Engineer: The target is a SpaA-like prealbumin fold domain-containing protein from Gordonia.

Target sequence: MQGARVRLTNNETGAVTMVTAPADLTLNVGTYSYETISWPDGLRLISGSGTVELGLLGNHIQISFARIDDGGDRTGTLQVVKADRVTGAKLPGASFIVSTCSGDVLGWETTGEGGVVNREVAPGCYRVKETAAPKGYVPEGRSYTVDVSTDKVSTVTVYNTPVDHVTDRNPSGRTSLSSIPSGPVDRP

Starting minibinder sequence: MKKRVIIYLAYDDEDLMLEMAKKTMKENPDVSIRAFKVLLPDGKKIPIAGMPASKNGKSVKELEKAGKKYIKSLNAKILKEYGDDDFEN

The two are predicted to dock like this:
Amino acid sequence: MQGARVRLTNNETGAVTMVTAPADLTLNVGTYSYETISWPDGLRLISGSGTVELGLLGNHIQISFARIDDGGDRTGTLQVVKADRVTGAKLPGASFIVSTCSGDVLGWETTGEGGVVNREVAPGCYRVKETAAPKGYVPEGRSYTVDVSTDKVSTVTVYNTPVDHVTDRNPSGRTSLSSIPSGPVDRP
Amino acid sequence: MKKRVIIYLAYDDEDLMLEMAKKTMKENPDVSIRAFKVLLPDGKKIPIAGMPASKNGKSVKELEKAGKKYIKSLNAKILKEYGDDDFEN
């Protein structure tokens, strides 16, 4: 069989569904953890675990593979965390583009309920840029540079400020040109 | 209250992607697997393959037409922050 075995766990009920990917199925609404348990010989799992929310809309899960290299590929983990600047809560629904520092785009990711995305990459210099903020948050336009080392998790945490803490007249996700420094809590 | 979830496989090498798609279709002759790449806004391509296709008597031409529509739709949605089950054709 040329598929991958994936374990889905409903985080609210603990119910487990085993599925062979690629798959097209229906599940009760809820937040699911997924984990890739097995896959065909000769492949290395690049990405195959995380969380996904099935709420008002359906969703999708990508499981990624590379061929096992005879020379031994050396990788590290690039971890992107999205967090609320005020509360520290990890935020779903944020999207990022990941690229090398030379500008080669590797792809983009969207955070699930855990607010975290992990990606195995070759050691080196990477940039992470938000392409979509979670609903109700001010977009972050800054690119973050992170060095990834072999066999280590290199984490970049990107904060978003709730729109209610930056501007109180317009609760949309768009902030005016008169930008306010992050954390408008105190002004001497 | 149930919602659709699609789990698909991607491969970061085009030759690997085609190899895996061929093996899968050989094992499941009534099912087509779409092998495609997604075009990002900066012109880079990410290999994505292994989407299950509809079966139950669809002709090869019908599946091919659906595949072309799906690829166009997926590229557009990924460029616009794709996030839900828009695999309807």
């Amino acid at each position: 069989m040329q598929g991958a075995r994936v374990r889905l766990t409903n985080n609210e009920t603990g119910a487990v569904t085993m599925v062979t990917a690629p798959a097209d199925l229906t599940l009760n609404v809820g937040t699911y953890s997924y984990e890739t348990i097995s896959w065909p010989d000769g492949l290395r799992l690049i990405s195959g675990s995380g969380t996904v929310e099935l709420g008002l809309l359906g969703n999708h899960i990508q499981i990624s593979f590379a061929r096992i290299d005879d020379g031994g590929d050396r990788t590290g983990t690039l971890q992107v965390v999205k967090a609320d600047r005020v509360t520290g809560a990890k935020l779903p629904g944020a999207s990022f583009i990941v690229s090398t520092c030379s500008g080669d785009v590797l792809g983009w990711e969207t955070t699930g309920e855990g607010g975290v995305v992990n990606r195995e990459v070759a050691p080196g210099c990477y940039r992470v840029k938000e392409t979509a903020a979670p609903k109700g948050y001010v977009p972050e336009g800054r690119s973050y540079t992170v060095d990834v080392s072999t066999d280590k998790v290199s984490t970049v945490t990107v904060y978003n400020t709730p729109v209610d803490h930056v501007t109180d007249r317009n609760p949309s996700g768009r902030t005016s040109l008169s930008s306010i420094p992050s954390g408008p809590v105190d002004r001497p | 209250m149930k919602k659709r979830v699609i789990i698909y496989l991607a491969y970061d090498d085009e030759d690997l992607m085609l190899e895996m798609a061929k093996k899968t279709m050989k094992e499941n002759p009534d099912v087509s697997i779409r092998a495609f790449k997604v075009l990002l806004p900066d012109g880079k391509k990410i290999p994505i393959a292994g989407m299950p296709a509809s079966k139950n008597g669809k002709s090869v031409k019908e599946l091919e037409k659906a595949g072309k529509k799906y690829i166009k739709s997926l590229n557009a949605k990924i460029l616009k922050e794709y996030g839900d089950d828009d695999f309807e054709n």

Analyst: Every structure and binding effect we discuss is computed rather than measured.

Engineer: Do the binder replacements M1F and E27D make a weaker or stronger partner for the target?

Analyst: Neither, by prediction, so the starting design remains the current lead. Like methionine, F1 rests against target V29 and shares a backbone hydrogen bond with it. The pose shifts, and binder position 27 trades contact with target M1 for a hydrogen bond to target Q2.

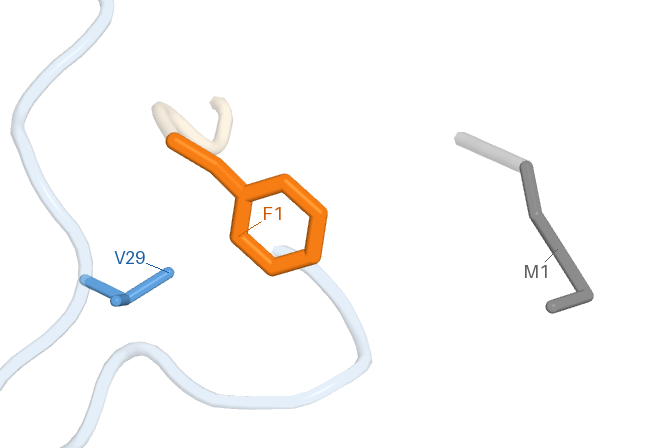
M1F beside target V29, with the old side chain gray, the new one orange and the target's residues blue. These views use one predicted model apiece and draw its polar contacts as dashes; the text follows the consensus of the predictions, so the two can differ.

Engineer: Would D12E be preferred over the current lead?

Analyst: No, neither is predicted to bind better, so D12 stays. Both acids touch target A66 and bond to target F65 through the backbone, which probably makes the extra side-chain length unimportant.

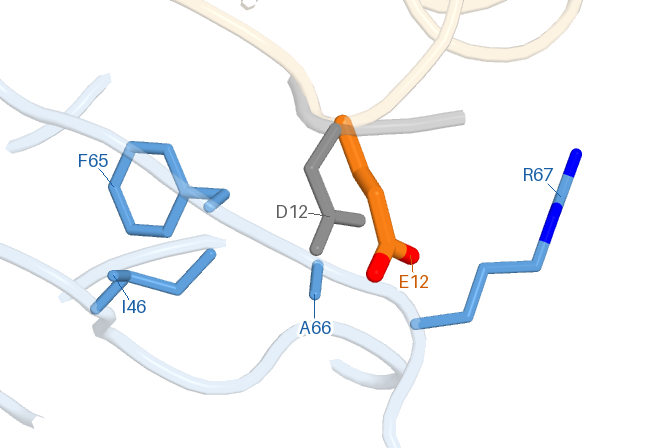
D12E with target I46, F65, A66 and R67.

Engineer: V5H with L40V: keep or toss?

Analyst: Toss; predicted binding is far worse, and the variant cannot be placed reliably on the target. Binder V5, in the first strand, sits among target L25, L27, L54 and I61, whereas binder L40 only grazes the target. A bulkier, polar histidine plausibly suits that greasy patch poorly, though the replacements are not separated.

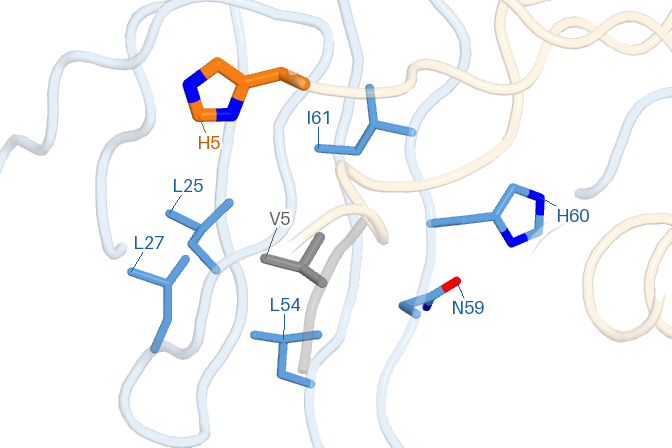
V5H laid onto the earlier pose, among target L25, L27, L54 and I61.

Engineer: Is the variant with K3I and A53P a weaker or stronger partner?

Analyst: Stronger, the prediction says, and it becomes the current lead. Binder K3 contacts target L56 and L57, hydrogen-bonding to the L56 backbone. In a shifted pose, I3 instead meets target V29, L54 and G55, keeping the backbone bond to target L27. Isoleucine seems suited to those nonpolar neighbors, but A53P, in a loop without steady target contact, could contribute indirectly.

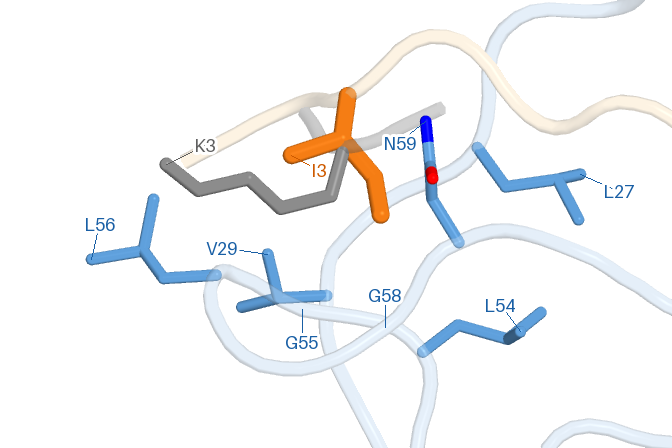
K3I with target L27, V29, L54, G55 and L56.

Engineer: Would V5A be preferred for engaging the target?

Analyst: No, modelled binding is about equal, and V5 stays. Alanine retains the backbone bond to target L25 and contact with target L27, but loses side-chain contact with target L25 and L54. Apparently this patch need not be completely filled.

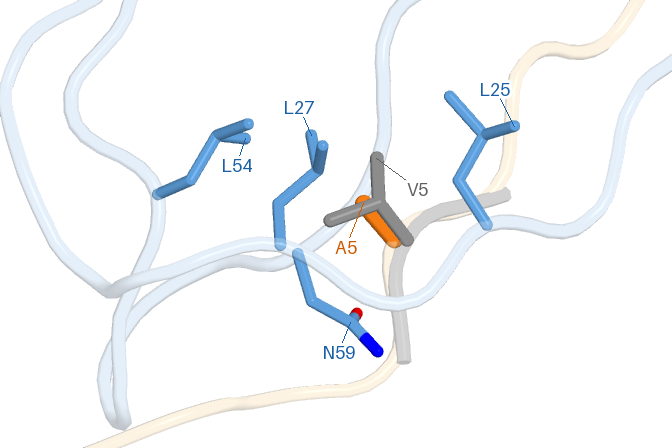
V5A facing target L25, L27 and L54.

Engineer: A49L: keep or toss, binding-wise?

Analyst: Keep; predicted binding improves, making this the current lead. Neither residue at this position in the binder's third strand steadily touches the target. The pose shifts, however, and binder Y70 gains contact with target H60 and a hydrogen bond to target Q62, while binder I6 and A35 lose contacts. The larger leucine may act indirectly, by repositioning the helix carrying Y70.

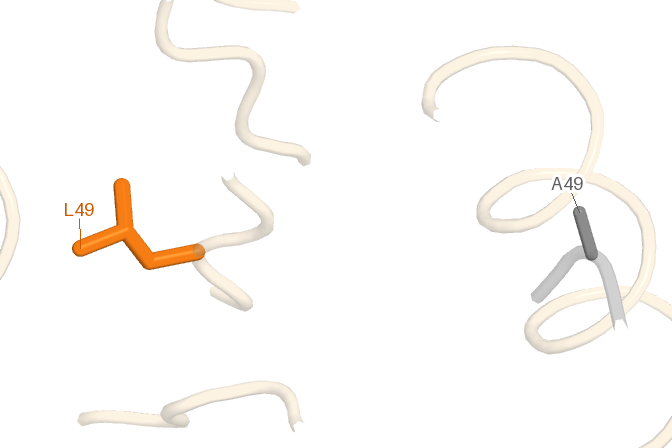
A49L, with no target residue close enough to be drawn.

Engineer: Do I3K and V5A together weaken or strengthen binding?

Analyst: They are predicted to weaken it, so the current lead stands. Binder K3 returns to target L56, giving up target G55 and N59, while binder A5 and I7 lose their packing against target L25. Since V5A alone is neutral in an earlier design, I suspect the lost isoleucine, although the combination could matter.

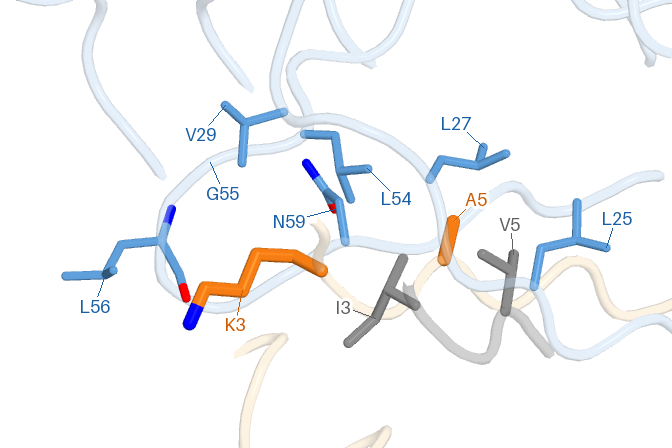
I3K and V5A with target L25, L27, V29, L54 and L56.

Engineer: Would Y11S with E27T be preferred over the current lead?

Analyst: No, the current lead is expected to bind far better. Binder Y11, ending the first strand, lies against target F65; serine offers only a hydrogen bond to that residue's backbone. In the binder's first helix, T27 loses glutamate's hydrogen bond and contact with target Q2. Losing the aromatic surface, the polar reach or both could explain the drop.

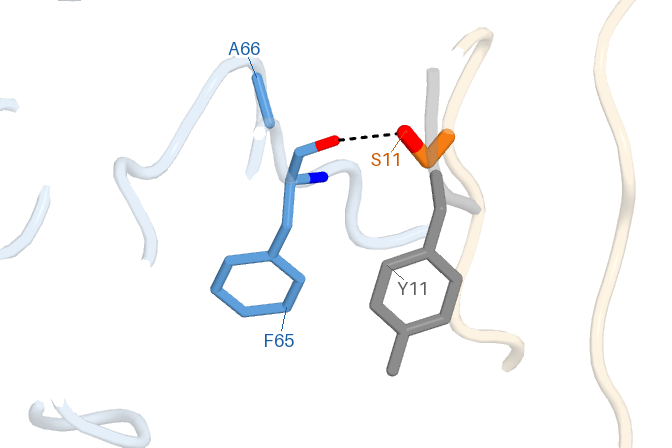
Y11S beside target F65 and A66.

Engineer: Keep or toss Y70S?

Analyst: Toss; computed binding worsens greatly. Tyrosine, in the binder's second helix, leans on target H60 and hydrogen-bonds to target Q62, and serine does neither. This single replacement suggests that a hydroxyl is of little use here without the ring's reach and surface.

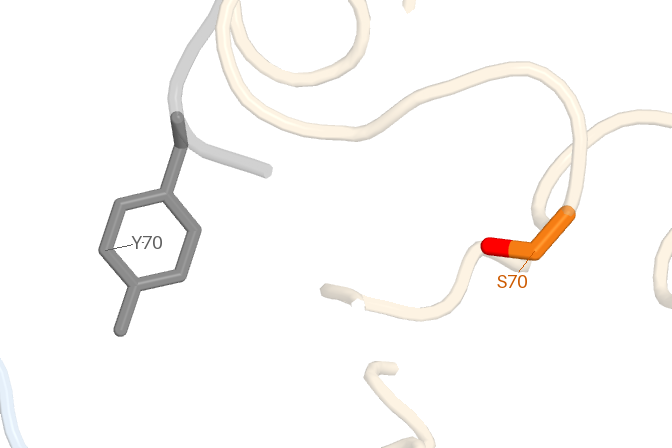
Y70S, with no target residue near enough to appear.

Engineer: Is the M1V variant a weaker or stronger partner?

Analyst: Weaker in the prediction, so M1 stays. Valine preserves the interactions with target V29 but misses target L56, which methionine reaches in the current lead. The pose also shifts, costing binder Y70 its contacts and binder E27 its hydrogen bond. A short, branched side chain may fit less well here than a longer one.

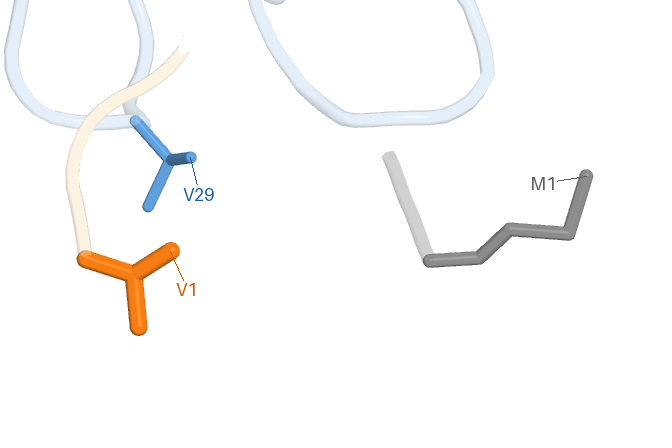
M1V next to target V29.

Engineer: Would E27P with S73D be the preferred design?

Analyst: No, predicted binding is far better for the current lead. Binder P27 loses target Q2, and proline may also distort the first helix. Binder position 73 has no steady target contact either way, but the pose moves and binder Y70 leaves target H60 and Q62. Either replacement could be responsible.

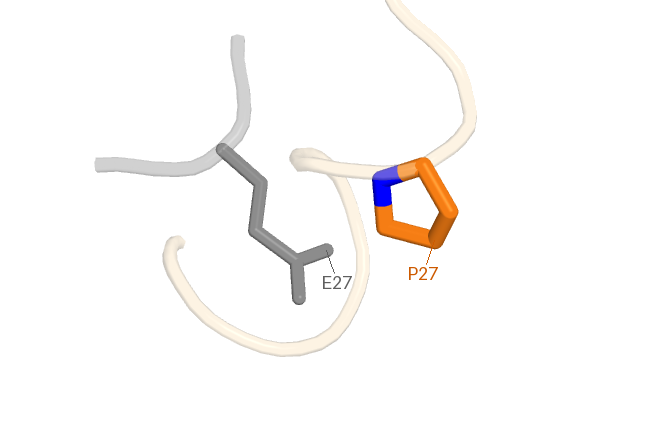
E27P, with no target residue within drawing distance.

Engineer: I7G with D15R: keep or toss?

Analyst: Toss; modelled binding falls sharply, with no dependable pose. Binder I7 nestles among target A21, A23, L25 and I61, and glycine removes that hydrophobic side chain and may loosen the strand. Binder D15 only brushes target R67, but arginine there could bring like charges together. Their shares of the loss are unknown.

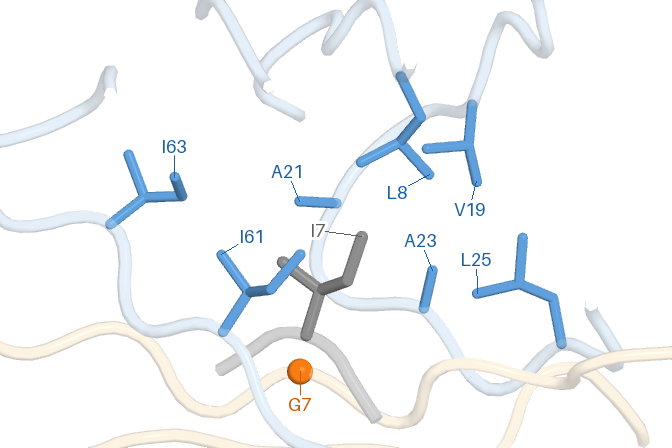
I7G laid onto the earlier pose, with target A21, A23, L25 and I61.

Engineer: Does K23R make a weaker or stronger partner?

Analyst: Apparently neither, as modelled, so K23 stays. Lysine, in the binder's first helix, touches target Q2. Arginine makes no steady contact, and binder E27 loses its hydrogen bond to that glutamine too. Those interactions look dispensable, so the lost bond alone probably does not explain the variants containing E27T or E27P.

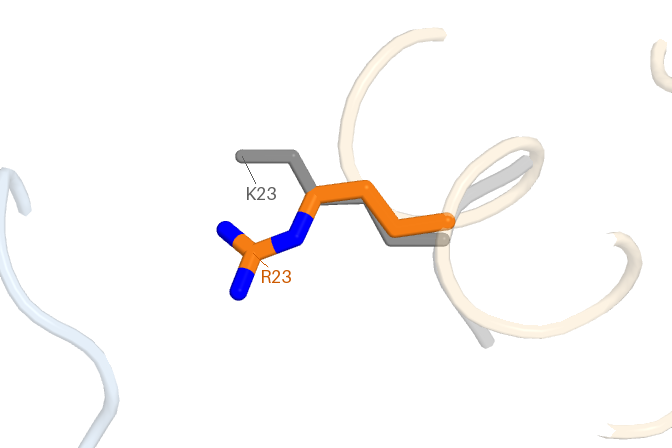
K23R, with no target residue close enough to show.

Engineer: Would M1K with L16I be preferred?

Analyst: No, the current lead is predicted to bind better. Binder K1 holds target V29 but loses target L56. In the first helix, binder L16 touches target L43, A66 and R67, while isoleucine reaches only the arginine. As the pose shifts, binder E19 loses its salt bridge to target R67 and binder Y70 disengages. Both replacements remove nonpolar contact, so either may contribute.

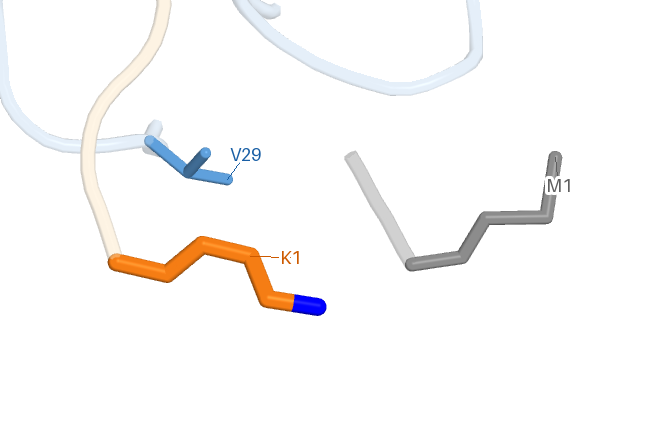
M1K beside target V29.

Engineer: Y8E with D12N: keep or toss?

Analyst: Toss; expected binding worsens. Binder position 8 keeps its backbone bonds to target I61 and I63 but swaps contact with target H60 for Q62. Binder N12 retains aspartate's interactions and adds target I46. The pose shifts and binder Y70 again loses its partners. The missing ring at position 8 is a plausible cause, though it is not isolated.

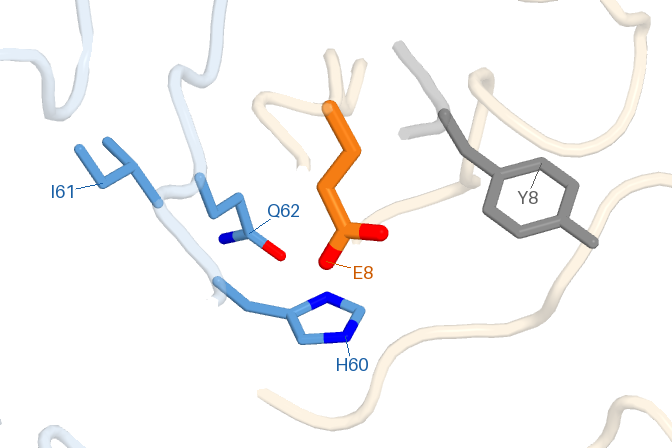
Y8E with target H60, I61 and Q62.

Engineer: Is the variant with I6F and P53A a weaker or stronger partner?

Analyst: Stronger, according to the prediction, and it becomes the current lead. Binder F6 keeps isoleucine's backbone bonds to target N59 and I61 and adds contact with target D24 and H60, which its broad ring seems able to span. P53A restores the starting alanine, still without steady contact, while nearby binder M51 gains target A23. The ring is the more direct explanation, but the loop change may help.

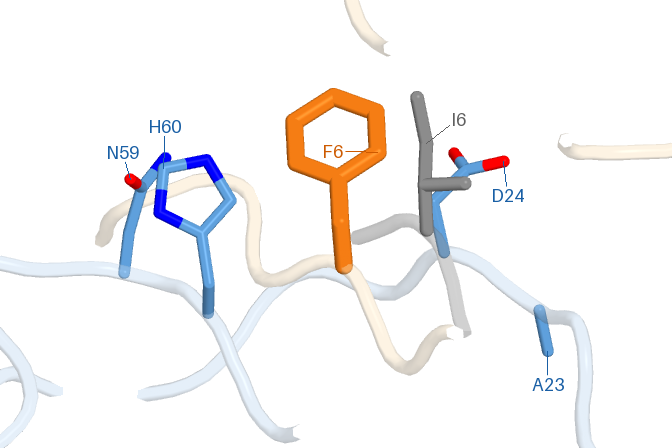
I6F with target A23, D24, N59 and H60.

Engineer: Would D42N with A66S be preferred over the current lead?

Analyst: No, the current lead has better computed binding. Binder loop position 42 loses its charge and moves from target V105 to I97. In the second helix, binder S66 gains hydrogen bonding to target H60, where alanine has no steady contact. These contacts do not explain the decline.

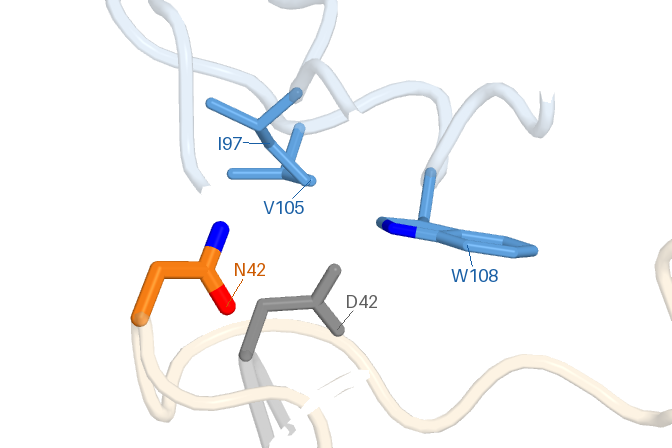
D42N with target I97, V105 and W108.

Engineer: D12E with M51L: keep or toss?

Analyst: Either; predicted binding is essentially unaffected, so the current lead stays. Binder E12 again preserves the interactions with target F65 and A66. Binder L51 keeps methionine's loop contacts with target P22 and A23 and adds target D24, without evident benefit.

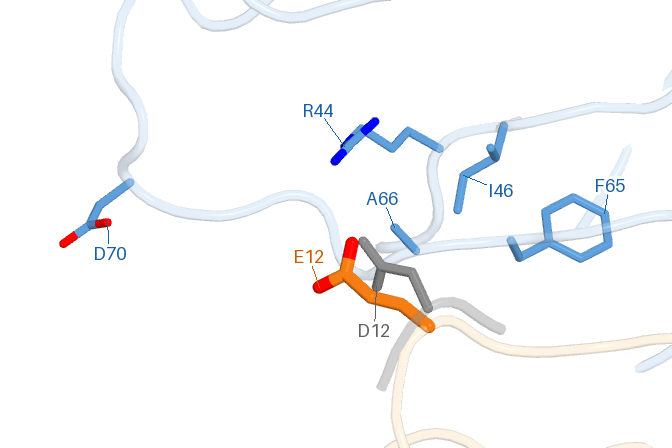
D12E with target R44, I46, F65 and A66.

Engineer: Which design comes out best overall?

Analyst: The one carrying K3I, I6F and A49L, which is predicted to bind far better than the start, with a confidently modelled interface.

Final sequence: MKIRVFIYLAYDDEDLMLEMAKKTMKENPDVSIRAFKVLLPDGKKIPILGMPASKNGKSVKELEKAGKKYIKSLNAKILKEYGDDDFEN

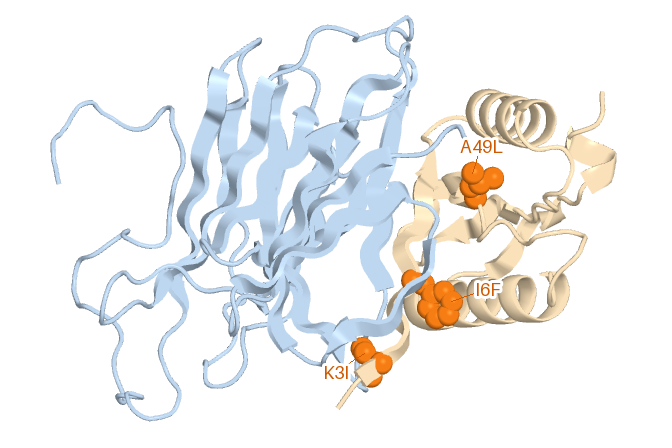
The final complex, target pale blue and binder pale orange, with the K3I, I6F and A49L side chains as orange spheres.

Engineer: What does this target want from a binder?

Analyst: The predictions favor a long first strand that hydrogen-bonds through its backbone to target A23 through V29 on one side and N59 through F65 on the other. Nonpolar side chains at binder positions 1, 3, 5, 7 and 9 meet the target's hydrophobic residues. A long one seems best at 1 and isoleucine suits 3 and 7, while 5 can be small. Binder Y11 adds an aromatic contact with target F65, and position 12 accepts either acid.

They also favor aromatic rings around target H60, supplied by binder F6, Y8 and Y70. The evidence is clearest for Y70, which also bonds to target Q62 and appears to be helped into place by binder L49. The first helix contributes nonpolar L16 and M20 against target L43, and acidic E19 opposite target R67.

The predictions argue against shrinking binder Y70 or putting valine at position 1. Less certainly, because they come in paired replacements, they disfavor histidine at 5, glycine at 7, proline at 27, lysine at 1 or 3, and removing the rings at 8 or 11.